# Shaping a minibinder for a phage tail assembly chaperone-like protein

A methionine lies at the heart of this site, on a target helix beside a phenylalanine and a tyrosine. The target is a phage tail assembly chaperone-like domain-containing protein from Gammaproteobacteria, and the binder is a 94-residue miniprotein.

Target sequence, possibly one domain of the protein: MIKAEYYGSKESEEYQVFLENYWGMVRQKRDELIAKTDWTQVPDVPLTESKKTEFANYRQSLRDIPQNYSHPDDIVWPDMPAEA

Starting binder: STIVYTLEVDGDTLTLTIKVDNNPNTLTADRSGPPSELRRVRNFLAIFLKVQGEDKAMEAAEEVFEKHDDDLEKGLIAALKELGKKYDIVVTIQ

Folding the sequences together gives this model.
């Protein structure tokens, strides 16, 4: 857990910039994870319909992270589905 | 995924580059500026490790920073060397 006292207080400008950067990196990881599964969304992908749904749900869970967590320390990242 | 850190010092400019699978993220700081400049670099390193799920590496780096609270640049260098020795993290210091 990244400690706020290293930045003074949670009200400080330095802590707010830190938090903005933290969310920025979260969004970058989210976008990278979504992109890694783009192959599952093409029309002729060799996956079962059940597996296609697993990947779609995973991608949606990633998109929802900024809405579901008030602080990045609390994020529980979903596991990428197995390909088989 | 391979995490590669490159720390580069060129005059008053300190640059930290972090690559994951060849996707670079770069931060620069003015070494002659206020301490908040180097704290920003330290924080960038810690945030990145946390987001990547490298909690043990992040905690190890923070322990090194605490030992060097009087010299942020020395602490940053020491933390990167520690990460390169103990974790699956490639570190280059120039």
């Amino acid at each position: 857990m990244i400690k706020a006292e290293y930045y003074g207080s949670k009200e400080s400008e330095e802590y707010q910039v830190f938090l903005e950067n933290y969310w920025g990196m979260v969004r970058q990881k989210r976008d990278e994870l979504i992109a890694k599964t783009d192959w599952t969304q093409v029309p002729d992908v060799p996956l079962t319909e059940s597996k296609k749904t697993e990947f779609a749900n995973y991608r949606q869970s990633l998109r929802d992270i900024p809405q579901n967590y008030s602080h990045p320390d609390d994020i529980v990242w979903p596991d990428m589905p197995a390909e088989a | 995924s391979t995490i590669v850190y490159t720390l580069e010092v060129d005059g008053d400019t300190l640059t930290l580059t972090i690559k994951v699978d060849n996707n670079p993220n770069t931060l620069t700081a003015d070494r002659s500026g206020p301490p908040s400049e180097l704290r920003r670099v330290r924080n960038f390193l810690a945030i990145f490790l946390k987001v990547q799920g490298e909690d043990k590496a992040m905690e190890a780096a923070e322990e090194v920073f605490e030992k060097h609270d009087d010299d942020l640049e020395k602490g940053l260098i020491a933390a990167l060397k520690e990460l390169g020795k103990k974790y699956d993290i490639v570190v280059t210091i120039q």

All structures and shifts in binding described here are predictions, not measurements.

At the start, the binder's first helix sets F44, I47, F48 and V51 against that methionine, M25. Binder R39 and D21 form salt bridges with target E14 and K36, respectively. Each variant is built from and compared with the reference, the best design so far.

## I to N at position 47, F to Y at position 48

What happens when two central binder residues become more polar?

The variant scores far below the reference, and no reliable complex emerges. In the reference, I47 lies against target F18, Y22 and M25, while F48 also meets M25. Burying an amide and a hydroxyl on this greasy surface is probably costly, though their effects cannot be separated.

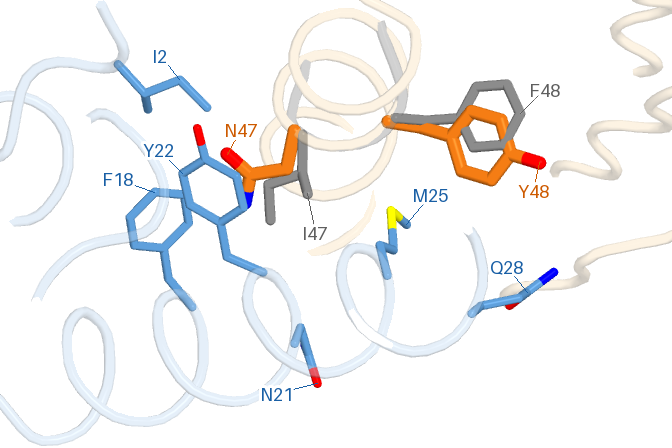
I to N at position 47 and F to Y at position 48, overlaid on the reference pose near target F18, Y22 and M25, with old side chains gray, new ones orange and target residues blue. Only one of the repeated predictions is pictured each time, with dashes for its possible hydrogen bonds; some don't hold up in repeat predictions, and the text doesn't count them.

## E to Q at position 62

How does a neutral amide compare with an acid on the binder's second helix?

It scores above the reference and is carried forward. E62 only grazes target M1, I2 and Y6, whereas Q62 settles against Y6. Glutamine has nearly the same shape without the charge, which may make it easier to shield from water beside an aromatic ring.

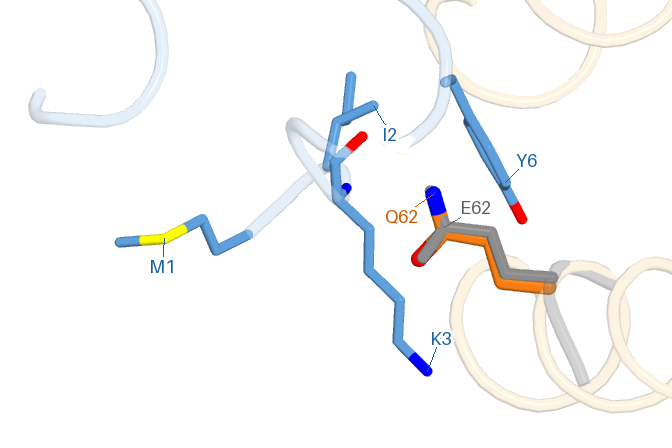
E to Q at position 62, with target M1, I2, K3 and Y6.

## A to L at position 46

What does a larger hydrophobic side chain do here on the first helix?

The calculation strongly favors it, and this variant becomes the reference. Alanine scarcely reaches target I2, but leucine rests on both I2 and Y6, plausibly covering exposed nonpolar surface.

Nearby, binder N43 gains a hydrogen bond to the target backbone at Y6, and binder Q62 does so at M1 and K3. Packing is lost between binder N43 and target Y7, and between binder K50 and target I2.

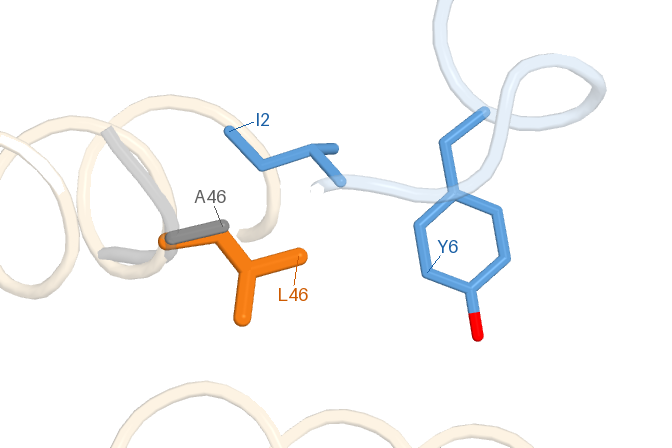
A to L at position 46, beside target I2 and Y6.

## L to V at position 46

Does it matter if that leucine shortens to valine?

The two score about level, so leucine stays. Valine still reaches target I2 and Y6, and binder K50 and M58 now touch I2 too, while binder R42 loses its hydrogen bond to the Y6 backbone. Either branched side chain seems able to cover this patch.

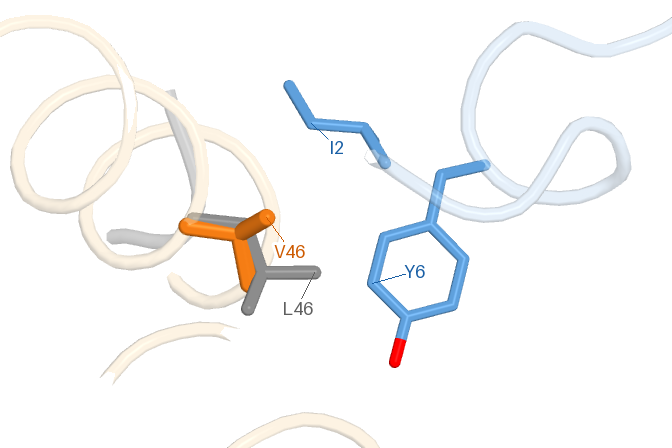
L to V at position 46, beside target I2 and Y6.

## R to F at position 42, E to M at position 66

How does the binder fare with two charged residues made hydrophobic?

This pair is strongly disfavored. R42 lies along target Y6 and hydrogen bonds to its backbone, while F42 finds no lasting contact. On the second helix, M66 reaches Y6 but gives up the salt bridge from E66 to target K3. Binder L46 also slips off Y6. Lost polar partners may explain the drop, but either change could be responsible.

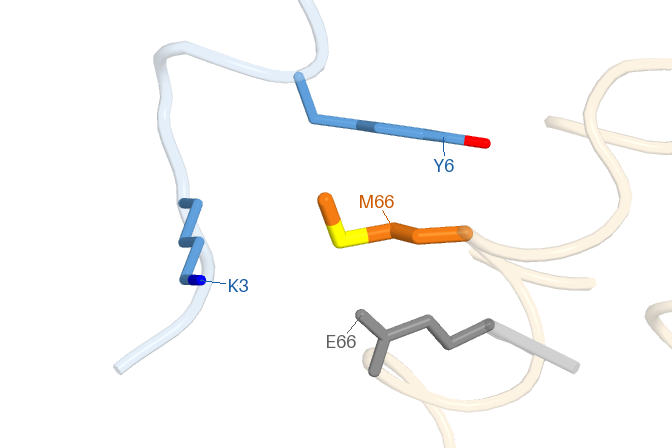
E to M at position 66, with target K3 and Y6.

## V to F at position 20, V to I at position 41

What comes of enlarging two binder valines?

The calculation has no clear preference, and neither change is kept. Loop position 20 only brushes target E32 with either side chain, and position 41 on the first helix never engages the target steadily. Binder D21 regains a salt bridge to target K36, absent in the reference, but also approaches the like-charged E32.

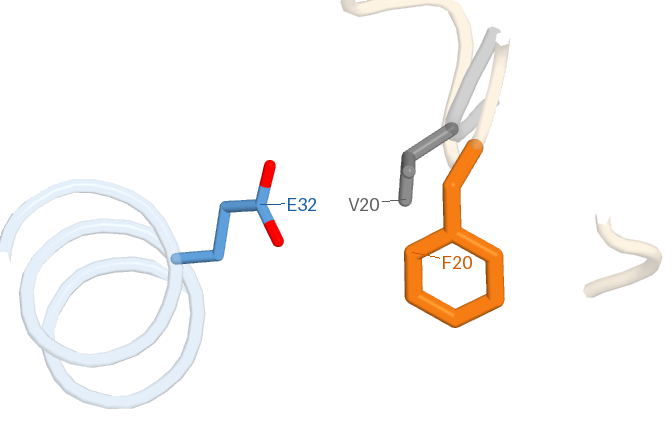
V to F at position 20, near target E32.

## I to V at position 47

What is the effect of trimming one carbon from this central residue?

The variant scores below the reference, so isoleucine stays. I47 contacts target F18, N21, Y22 and M25. Valine keeps the rings and the methionine and picks up target I2, but loses N21. Despite similar neighbors, the smaller side chain probably fills the space less snugly.

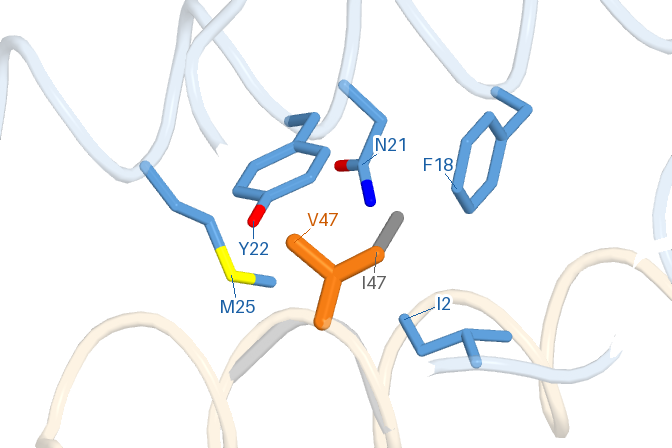
I to V at position 47, among target I2, F18, N21, Y22 and M25.

## V to F at position 51

How does an aromatic ring fare toward the end of the first helix?

It scores far below valine, and the binder can no longer be placed with confidence. V51 nestles among target Y22, M25, V26 and K29, with a backbone hydrogen bond to K29. Phenylalanine is hydrophobic too, so size or shape is the likely trouble.

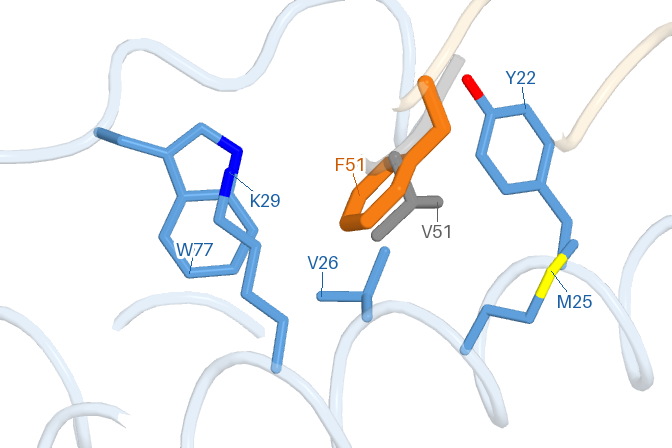
V to F at position 51, with target Y22, M25, V26, K29 and W77.

## N to M at position 43, F to L at position 48

What follows from placing methionine and leucine on the binding face?

The calculation disfavors the pair, and the reference stands. M43 touches target Y7 and F18, but its side chain cannot make the hydrogen bond from N43 to the target's Y6 backbone. L48 still meets target M25. Binder R39 also loses target E14, and binder R42 loses Y6. Disruption of this polar network may be the cost, although neither change is tested alone.

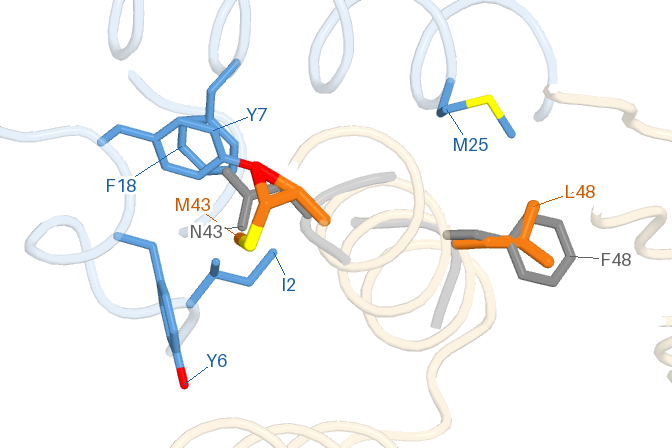
N to M at position 43 and F to L at position 48, with target Y6, Y7, F18 and M25.

## V to S at position 20, D to G at position 21

Do smaller residues in this binder loop make a difference?

The variant scores about even with the reference and is set aside. Serine, like valine, hardly meets target E32, and neither residue at position 21 holds a steady contact here. Binder N23 gains hydrogen bonds to target Q28 and E32 with no evident net benefit.

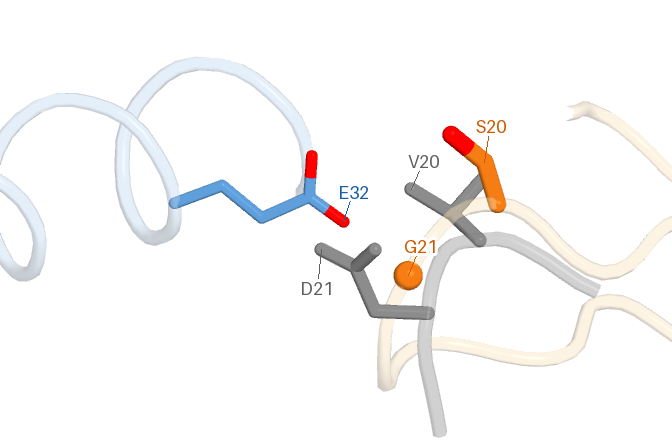
V to S at position 20 and D to G at position 21, near target E32.

## A to E at position 78

What does an added negative charge do on the binder's third helix?

The calculation is essentially indifferent, and alanine remains. Neither side chain has a stable partner on the target, which fits the result. A hydrogen bond appears between binder E59 and the backbone of target M1 without shifting the outcome.

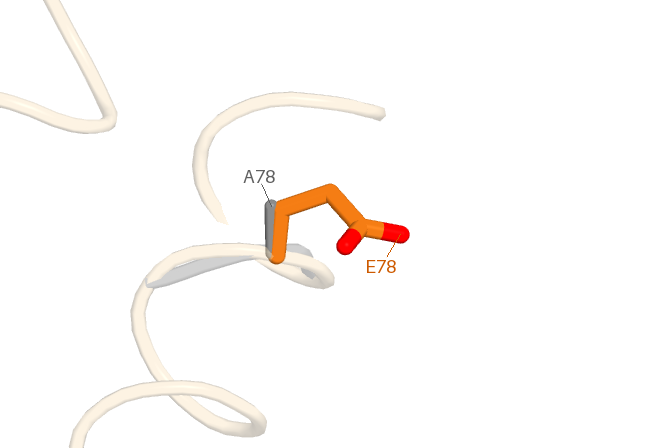
A to E at position 78, with no target residue near enough to show.

## V to W at position 51

How does tryptophan compare with valine here?

It is heavily disfavored. W51 still contacts target Y22, M25, V26 and K29, and even hydrogen bonds to Y22, but the backbone bond to K29 is gone. Binder R42 and N43 trade their bonds to the target's Y6 backbone for other partners, and binder N25 loses target Q28. The bulky ring appears to fit only by unsettling the wider interface.

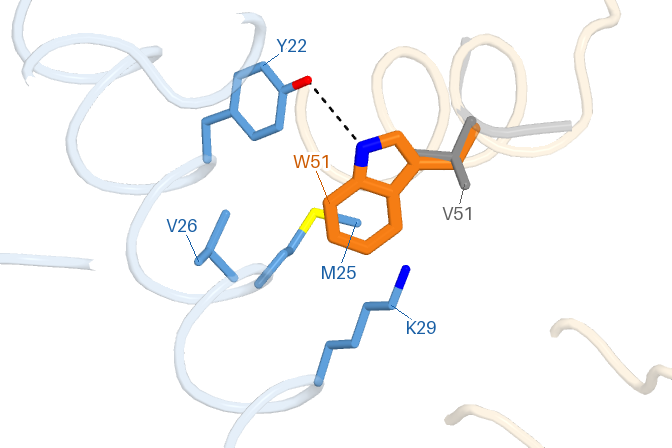
V to W at position 51, with the old binder overlaid on the new pose beside target Y22, M25, V26 and K29.

## L to G at position 46

What happens when this side chain is removed altogether?

Glycine scores far below leucine. It makes only glancing contact with target I2 and leaves Y6, while binder Q62 loses its bonds to the target backbone at M1 and K3. Together with alanine and valine, this suggests that the position needs enough hydrophobic bulk to span I2 and Y6. Glycine may also loosen the helix.

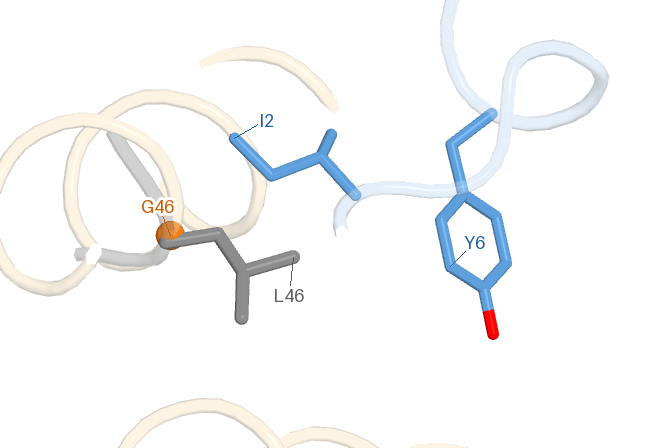
L to G at position 46, beside target I2 and Y6.

## R to L at position 42

What does replacing this arginine do when nothing else changes?

The variant falls far below the reference. L42 has no lasting target contact, so both the packing against target Y6 and the hydrogen bond to its backbone vanish. The binder shifts, parting its R39 from target E14 and its L46 from target I2. Arginine seems to help fix the pose through its long stem and polar tip, a combination that neither leucine nor phenylalanine offers.

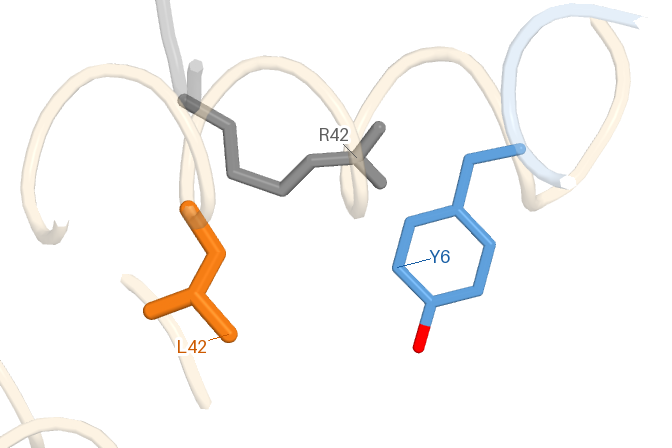
R to L at position 42, with target Y6.

## S to M at position 1, Q to W at position 62

How do larger, greasier residues fare at the binder's N-terminus and on its second helix?

Together they are strongly disfavored. Binder S1 hydrogen bonds to target K36, while methionine there finds no steady partner. W62 still lies on target Y6 but lacks glutamine's contact with target I2 and its bonds to the target backbone at M1 and K3. Binder E66 also loses its salt bridge to K3. The losses around position 62 are a plausible cause, though position 1 may contribute.

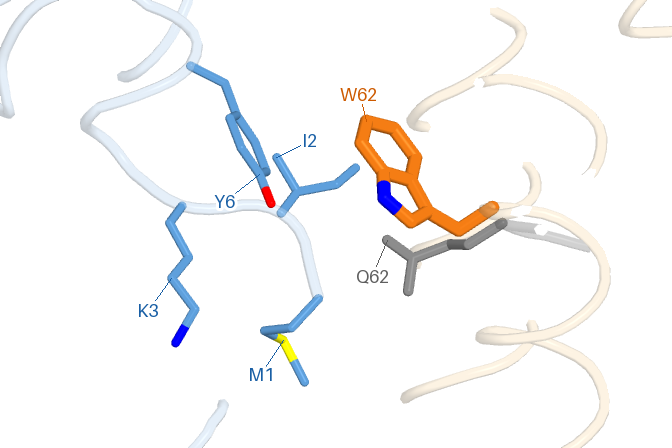
Q to W at position 62, with target M1, I2, K3 and Y6.

## V to K at position 51

What about a flexible, charged side chain in place of this valine?

Lysine scores far below the reference and yields no trustworthy binding arrangement. It would bring a charge among target Y22, M25 and V26, close to the positive K29. Since both aromatic replacements are also disfavored, its length may matter as well.

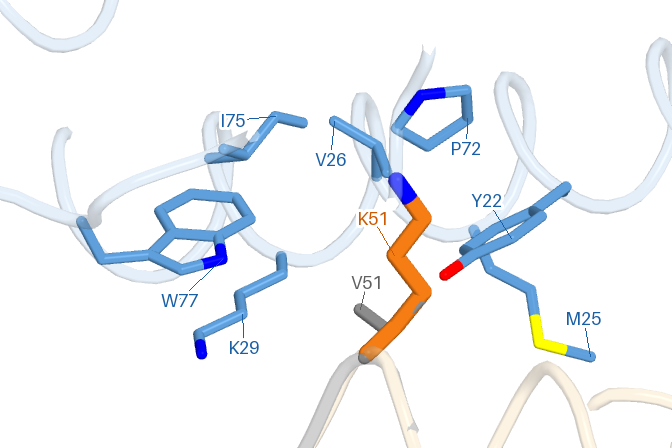
V to K at position 51, overlaid on the reference pose near target Y22, M25, V26 and K29.

## I to Q at position 18, M to L at position 58

What results from changing the binder's second strand and second helix together?

The calculation favors the pair, and both enter the reference. M58 touches target M1, while L58 covers I2 as well. Q18 just skims target M25, where isoleucine has no steady contact. Binder N23 gains a backbone hydrogen bond to target Q28, and binder D21 pairs with target K36 while nearing the like-charged E32. Fuller packing on the target's N-terminus is a reasonable explanation, but the credit cannot go to either change alone.

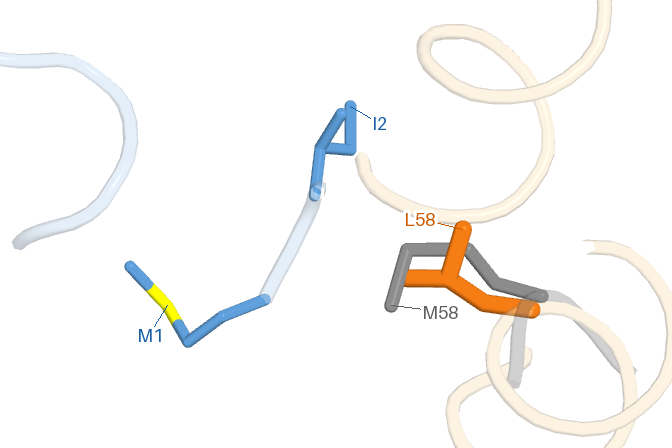
M to L at position 58, beside target M1 and I2.

## K to W at position 50

How does a broad ring compare with lysine on the first helix?

Tryptophan scores far below lysine and is not kept. K50 lies against target Y22, and W50 retains that contact while adding I2. Hydrogen bonds disappear between binder E59 and the target's M1 backbone, and between binder N23 and target E32. Crowding is possible, but the contacts do not fully explain so large a drop.

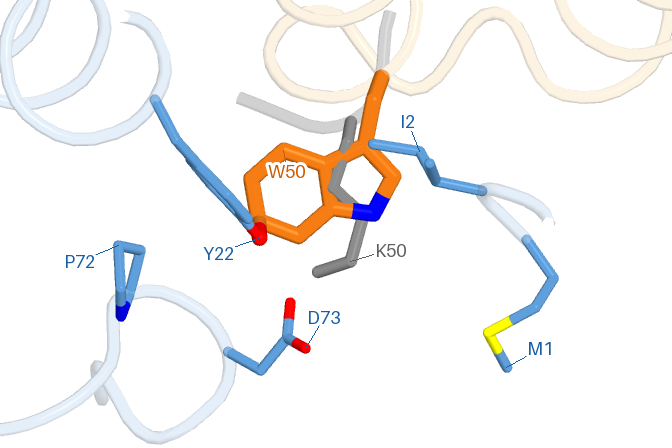
K to W at position 50, with target M1, I2, Y22, P72 and D73.

## The resulting design

The best design overall carries I to Q at position 18, A to L at position 46, M to L at position 58 and E to Q at position 62. It scores far above the start, and its interface is predicted with confidence.

Final binder: STIVYTLEVDGDTLTLTQKVDNNPNTLTADRSGPPSELRRVRNFLLIFLKVQGEDKALEAAQEVFEKHDDDLEKGLIAALKELGKKYDIVVTIQ

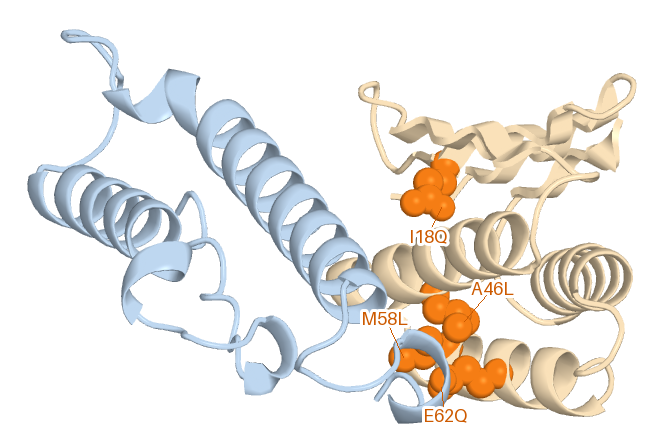
The whole final complex, with the target pale blue, the binder pale orange and side chains that differ from the start as orange spheres.

## What this target wants from a binder

The predictions favor a helix that lays closely fitted hydrophobic side chains over target F18, Y22, M25 and V26. Isoleucine is preferred at binder position 47 and compact valine at 51, with binder F44 and F48 alongside on target M25. Leucine or valine at binder position 46 extends the packing to target I2 and Y6. Binder L58, favored together with Q18, covers target M1 and I2.

Around this core, the predictions favor polar side chains that reach the target's backbone: binder R42 and N43 at Y6, and binder Q62 at M1 and K3. Salt bridges from binder R39 to target E14 and from binder E66 to target K3 line the rim. Binder positions 20, 21, 41 and 78 tolerate the changes tried.

The calculations argue against bulk or charge at binder position 51, a shorter side chain at 47, added polarity at 47 and 48 together, glycine or alanine at 46, and tryptophan at 50. They also disfavor every variant that swaps the polar residue at 42, 43 or 62 for a hydrophobic one.